Researcher: The target is an Lrp/AsnC ligand binding domain-containing protein from Amaricoccus sp.

Target sequence: MICVFIQLRCHPGRTYEVADAIYDREFASELFSTSGDWDLIMKVYIPDDEDVGRFVNERLRDIPHVERSLTTMTFRAF

Starting nanobody, numbered sequentially along the chain: QVQLVESGGGLVQAGGSLRLSCAASGRTDIIKTMGWFRQAPGKEREFVAAIGVVRTFAYYADSVKGRFTISRDNAKNTVYLQMNSLKPEDTAVYYCAASPKRSFLIFVRGDELYWGQGTQVTVSS

Modeller: Every structure and every effect on binding described here comes from computation rather than measurement.

Researcher: What does Y59K/V108P do, changing the nanobody's CDR2 and CDR3 loops together?

Modeller: Predicted binding is reduced. An aromatic ring gives way to a positive charge in CDR2, while proline restricts the backbone of CDR3. Neither this variant nor the starting design can be placed reliably on the target, so contacts cannot explain the difference. The start remains our reference, the best design so far.

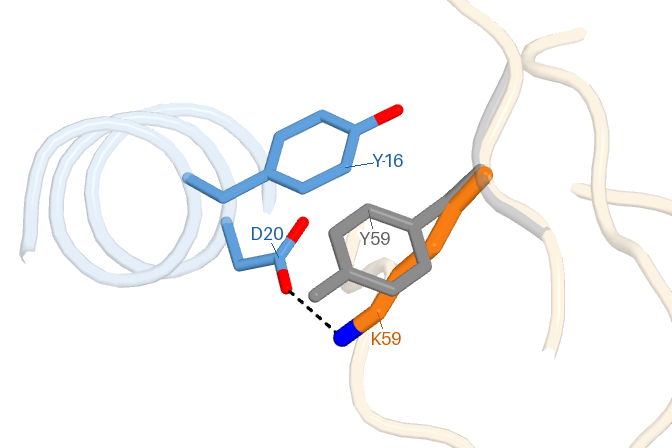
Y59K near target Y16 and D20, with the old binder laid onto the new pose; in close-ups the old side chain is gray, the new one orange and target residues blue. The close-ups each come from a single predicted structure, whose polar contacts are dashed; only those that persist from model to model count as bonds in the text.

Researcher: How about G52Y/V54I, both in CDR2?

Modeller: That pair is expected to reduce affinity. Both replacements add bulk, especially the ring where glycine has no side chain. Crowding is conceivable, but the binding geometry is uncertain before and after.

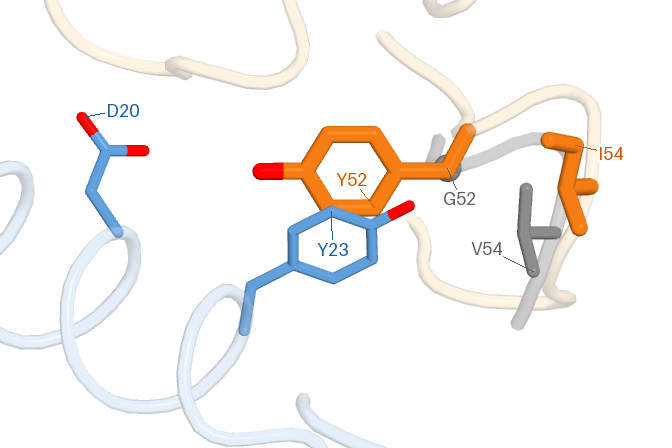
G52Y and V54I with target D20 and Y23.

Researcher: And T56H/A58I, further along that loop?

Modeller: Predicted binding is reduced here too. Histidine brings a ring in place of a small polar side chain, and isoleucine enlarges alanine's methyl group. Without a dependable pose, neither can be tied to a target contact.

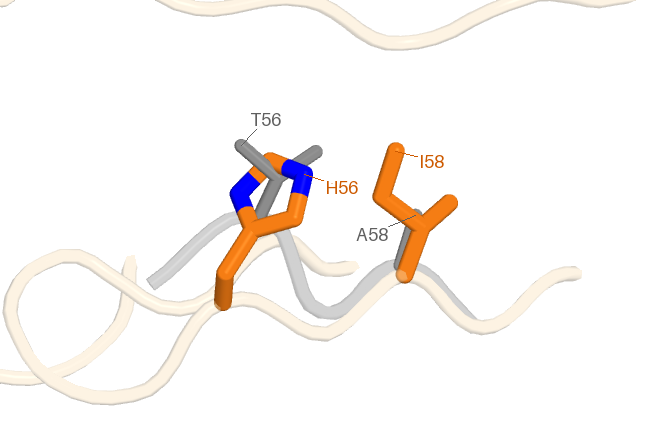
T56H and A58I, with the old binder laid onto the new pose and no target residue close enough to draw.

Researcher: What happens with S103I alone, in CDR3?

Modeller: It is expected to reduce affinity. A small side chain that can form hydrogen bonds becomes a branched hydrocarbon. The loss belongs to this replacement, although its structural cause is unresolved.

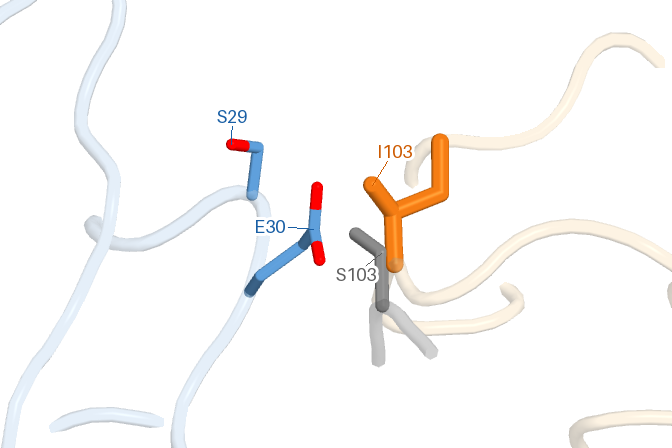
S103I near target S29 and E30, with the old binder overlaid on the new pose.

Researcher: Back in CDR2, how does A58V/Y59P fare?

Modeller: It reduces predicted binding. Valine adds branching beside the backbone, and proline removes both the aromatic ring and a backbone hydrogen-bond donor. Either could alter the loop's shape, but the modelled complex is too uncertain to tell.

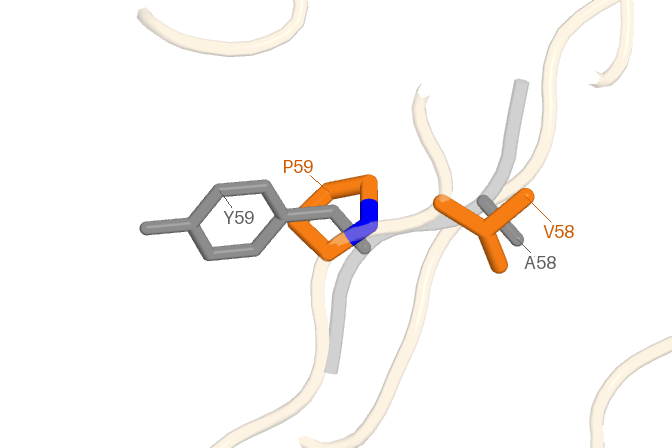
A58V and Y59P, with the old binder overlaid on the new pose and no target residue near enough to show.

Researcher: What about R55Y in the same loop?

Modeller: Exchanging this flexible, positively charged side chain for a neutral aromatic one is expected to reduce affinity. Neither version has a trustworthy placement that would show why.

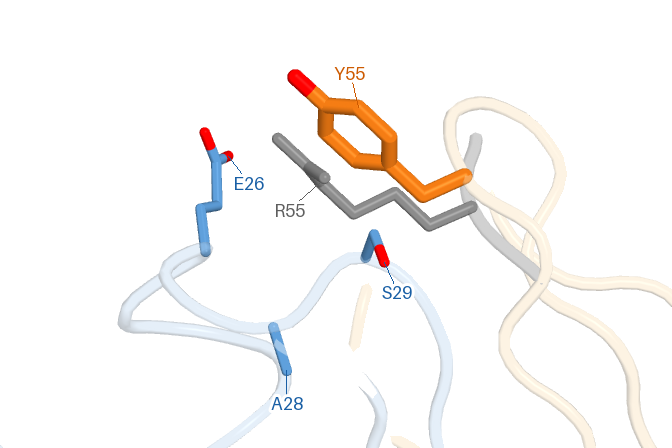
R55Y with target E26, A28 and S29.

Researcher: And Y59N/S103K, across CDR2 and CDR3?

Modeller: Predicted binding is reduced. Position 59 becomes a smaller polar amide, and position 103 becomes long and charged. The pose stays unsettled, and the two effects cannot be separated.

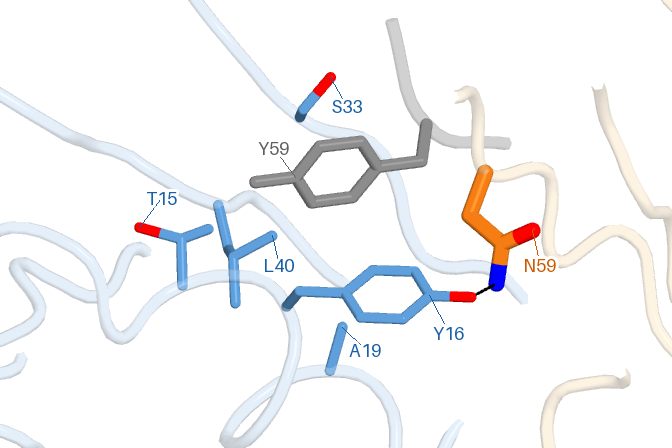
Y59N with target T15, Y16, A19, S33 and L40.

Researcher: What does S103H/L105N do within CDR3?

Modeller: This variant is expected to reduce affinity. It puts a ring at 103 and trades hydrophobic leucine for a polar amide at 105. There are no reliable contacts to interpret.

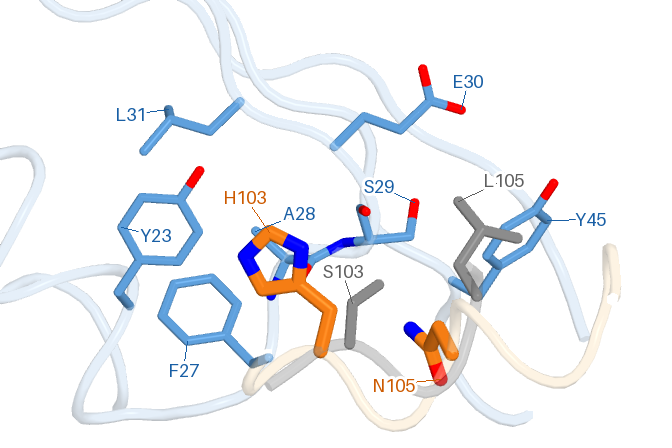
S103H and L105N near target Y23, F27 through L31, and Y45, with the old binder laid onto the new pose.

Researcher: How does R102N/V108R compare, also in CDR3?

Modeller: Its predicted binding is reduced. The loop loses a positive charge at 102 and gains one in place of a small hydrophobic residue at 108. Net charge is preserved, but how either design meets the target remains unclear.

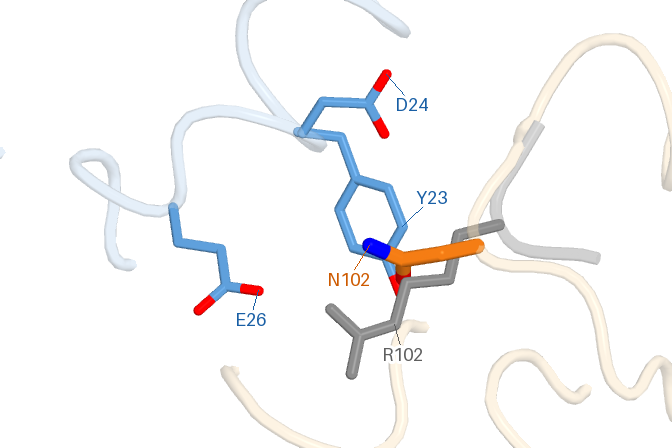
R102N with target Y23, D24 and E26.

Researcher: And S103A by itself?

Modeller: Simply removing this CDR3 hydroxyl reduces predicted binding. Since both alanine and isoleucine fall short of serine, I would infer that the hydroxyl is useful, though these uncertain poses cannot identify a partner. The reference is still the starting design.

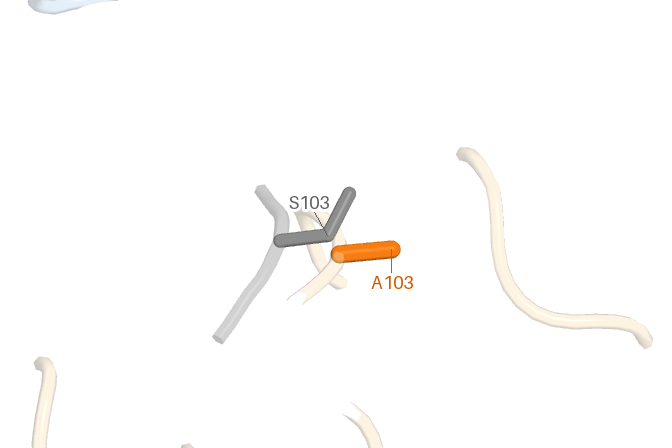
S103A, with the old binder laid onto the new pose and no target residue within drawing range.

Researcher: What about Y59V by itself, in CDR2?

Modeller: Predicted binding is improved, and this variant becomes the reference. The nanobody now adopts a well-defined pose, with V59 resting against Y16 on a target helix. A compact hydrophobic side chain plausibly fits there better than tyrosine. The earlier lysine, proline and asparagine variants are compatible with that reading, but each carries a second replacement.

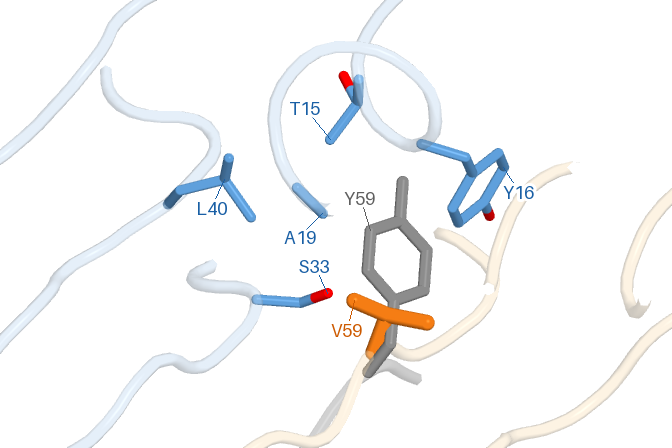
Y59V with target T15, Y16, A19, S33 and L40.

Researcher: From that reference, what does V59L/L105F do?

Modeller: It is expected to enhance affinity, so both replacements carry forward. In CDR2, the longer leucine keeps the contact with target Y16 and also reaches target A19 in the helix and S33 on a strand. In CDR3, F105 does what leucine does there, lying against target Y16 and E17 while its backbone hydrogen-bonds to target D20. The added reach suggests that L59 fills the space between helix and strand better, but neither replacement is isolated.

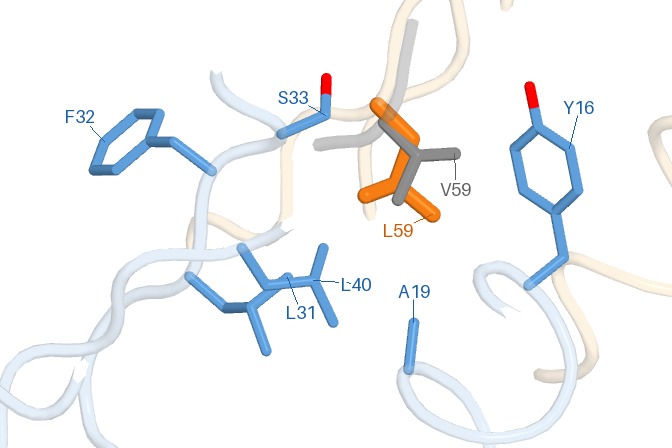
V59L with target Y16, A19, L31, F32, S33 and L40.

Researcher: How does G52T in CDR2 turn out?

Modeller: Predicted binding is improved, and T52 joins the reference. Glycine only grazes target Y23, whereas threonine has a side chain to set against that helix residue. The surroundings shift as well. Binder V54 gains a backbone hydrogen bond to target Y23, and binder F104 moves from target Y23 to Y16 and A19. Meanwhile, target Y16 loses its contact with binder F105 and its hydrogen bond to the backbone of binder Y60.

The benefit may therefore come from the rearrangement as well as the direct contact. Tyrosine at 52 might be too large, but that earlier variant also carries V54I and comes from a different reference.

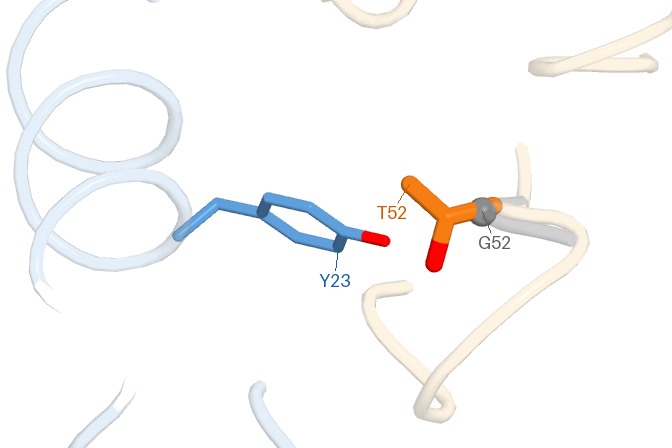
G52T with target Y23.

Researcher: What is the effect of F104Y in CDR3?

Modeller: Predicted binding is greatly reduced, and the reference keeps phenylalanine. F104 nestles against target Y16 and A19, with its backbone hydrogen-bonded to target D20. With tyrosine, the nanobody no longer has a reliable placement. The only addition is a hydroxyl at the ring's tip, which suggests that this spot lacks either the room for it or a partner to compensate for taking it out of water.

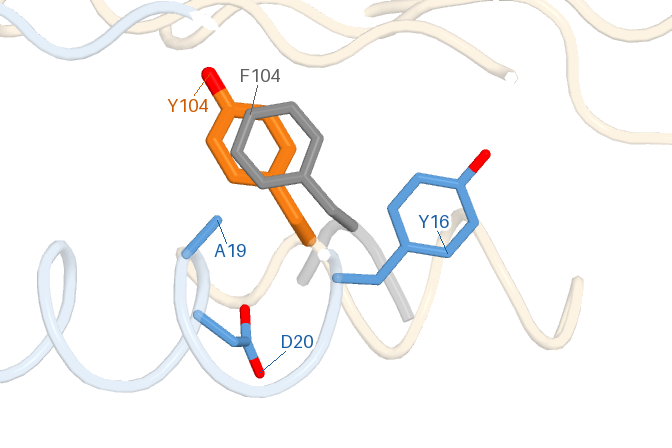
F104Y with target Y16, A19 and D20.

Researcher: And L59Y/S99G, in CDR2 and CDR3?

Modeller: That variant is expected to reduce affinity sharply and is not kept. In the reference, L59 sits among target Y16, A19, S33 and L40, while binder S99 has no persistent contact with the target. After the replacements, the pose becomes uncertain. Tyrosine may overfill leucine's space, although glycine could also loosen CDR3 without touching the target.

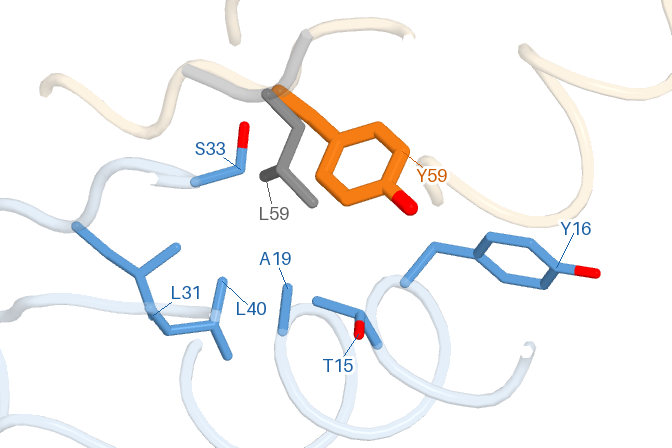
L59Y with target T15, Y16, A19, L31, S33 and L40.

Researcher: What about V54I/L59Y, both in CDR2?

Modeller: Predicted binding is again greatly reduced, leaving the reference as it is. With no dependable pose, neither leucine's contacts nor the bond from the V54 backbone to target Y23 has a clear counterpart. Isoleucine could make the same backbone bond in principle, though its bulk may matter. L59Y is the likelier cause, since it is shared with the previous variant and replacing tyrosine with valine alone improves predicted binding.

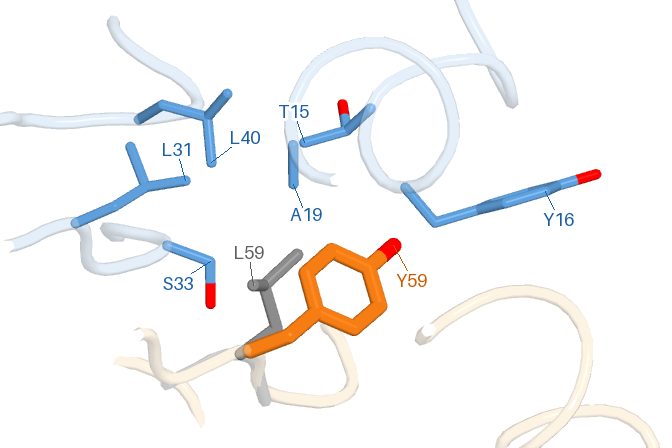
L59Y in the V54I/L59Y variant, with target T15, Y16, A19, L31, S33 and L40.

Researcher: How does R102H/I106A fare in CDR3?

Modeller: It is expected to enhance affinity and becomes the reference. R102 forms salt bridges with target D20 and D24 and leans on target Y23. Histidine gives up the salt bridges, but stays against Y23 and adds a hydrogen bond to it. At binder position 106, neither isoleucine nor alanine touches the target consistently.

Salt bridges can contribute little when water competes for the charges, so a shorter, less flexible side chain paired with Y23 may be a good trade. Alanine could also help indirectly through loop shape, and the credit cannot be divided.

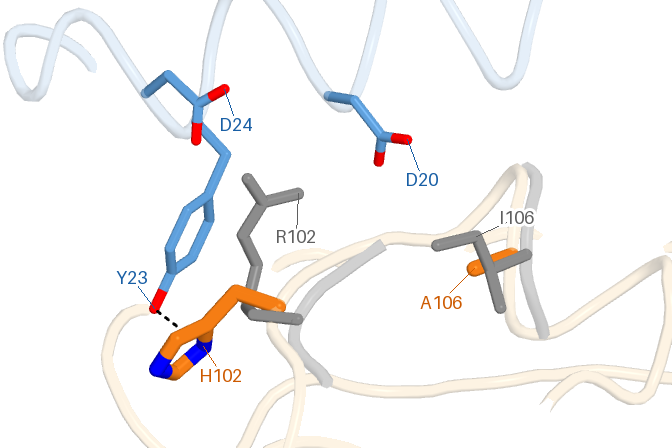
R102H and I106A with target D20, Y23 and D24.

Researcher: Which design is best overall?

Modeller: This last reference, which carries G52T/Y59L/R102H/L105F/I106A. Its predicted binding is greatly improved over the start, and its interface is modelled with confidence.

Final sequence: QVQLVESGGGLVQAGGSLRLSCAASGRTDIIKTMGWFRQAPGKEREFVAAITVVRTFALYADSVKGRFTISRDNAKNTVYLQMNSLKPEDTAVYYCAASPKHSFFAFVRGDELYWGQGTQVTVSS

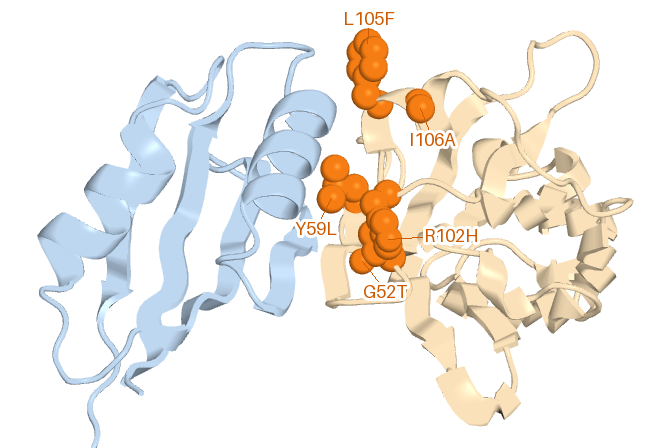
The whole final complex, with the target pale blue, the binder pale orange and the side chains that differ from the start as orange spheres.

Researcher: What does this target want from a binder?

Modeller: The predictions favor covering the target's helix face from Y16 to Y23 while pairing with the neighbouring strand. CDR2 supplies the pairing through backbone hydrogen bonds, from binder T56 to target S29 and L31, and from binder A58 to target L31 and S33. Between them, binder F57 spans helix and strand, touching target I22, Y23 and L31 among others. The framework contributes too, with binder Y60 and K65 hydrogen-bonding to target S33 and T34 respectively.

Around target Y16, the predictions favor hydrophobic side chains: an aliphatic one such as leucine at binder position 59 and phenylalanine at 104, accompanied by F47 and V108. Around target Y23, they favor a modest side chain such as threonine at 52, with R55 retained and H102 offering both ring contact and a hydrogen bond. Target D20 is met by binder S103 and the backbones of F104 and F105, which supports keeping serine at 103.

They disfavor tyrosine at binder positions 55, 59 and 104, and nonpolar replacements for S103. Salt bridges from position 102 appear dispensable, whereas a close hydrophobic fit beside target Y16 and A19 appears to be worth protecting.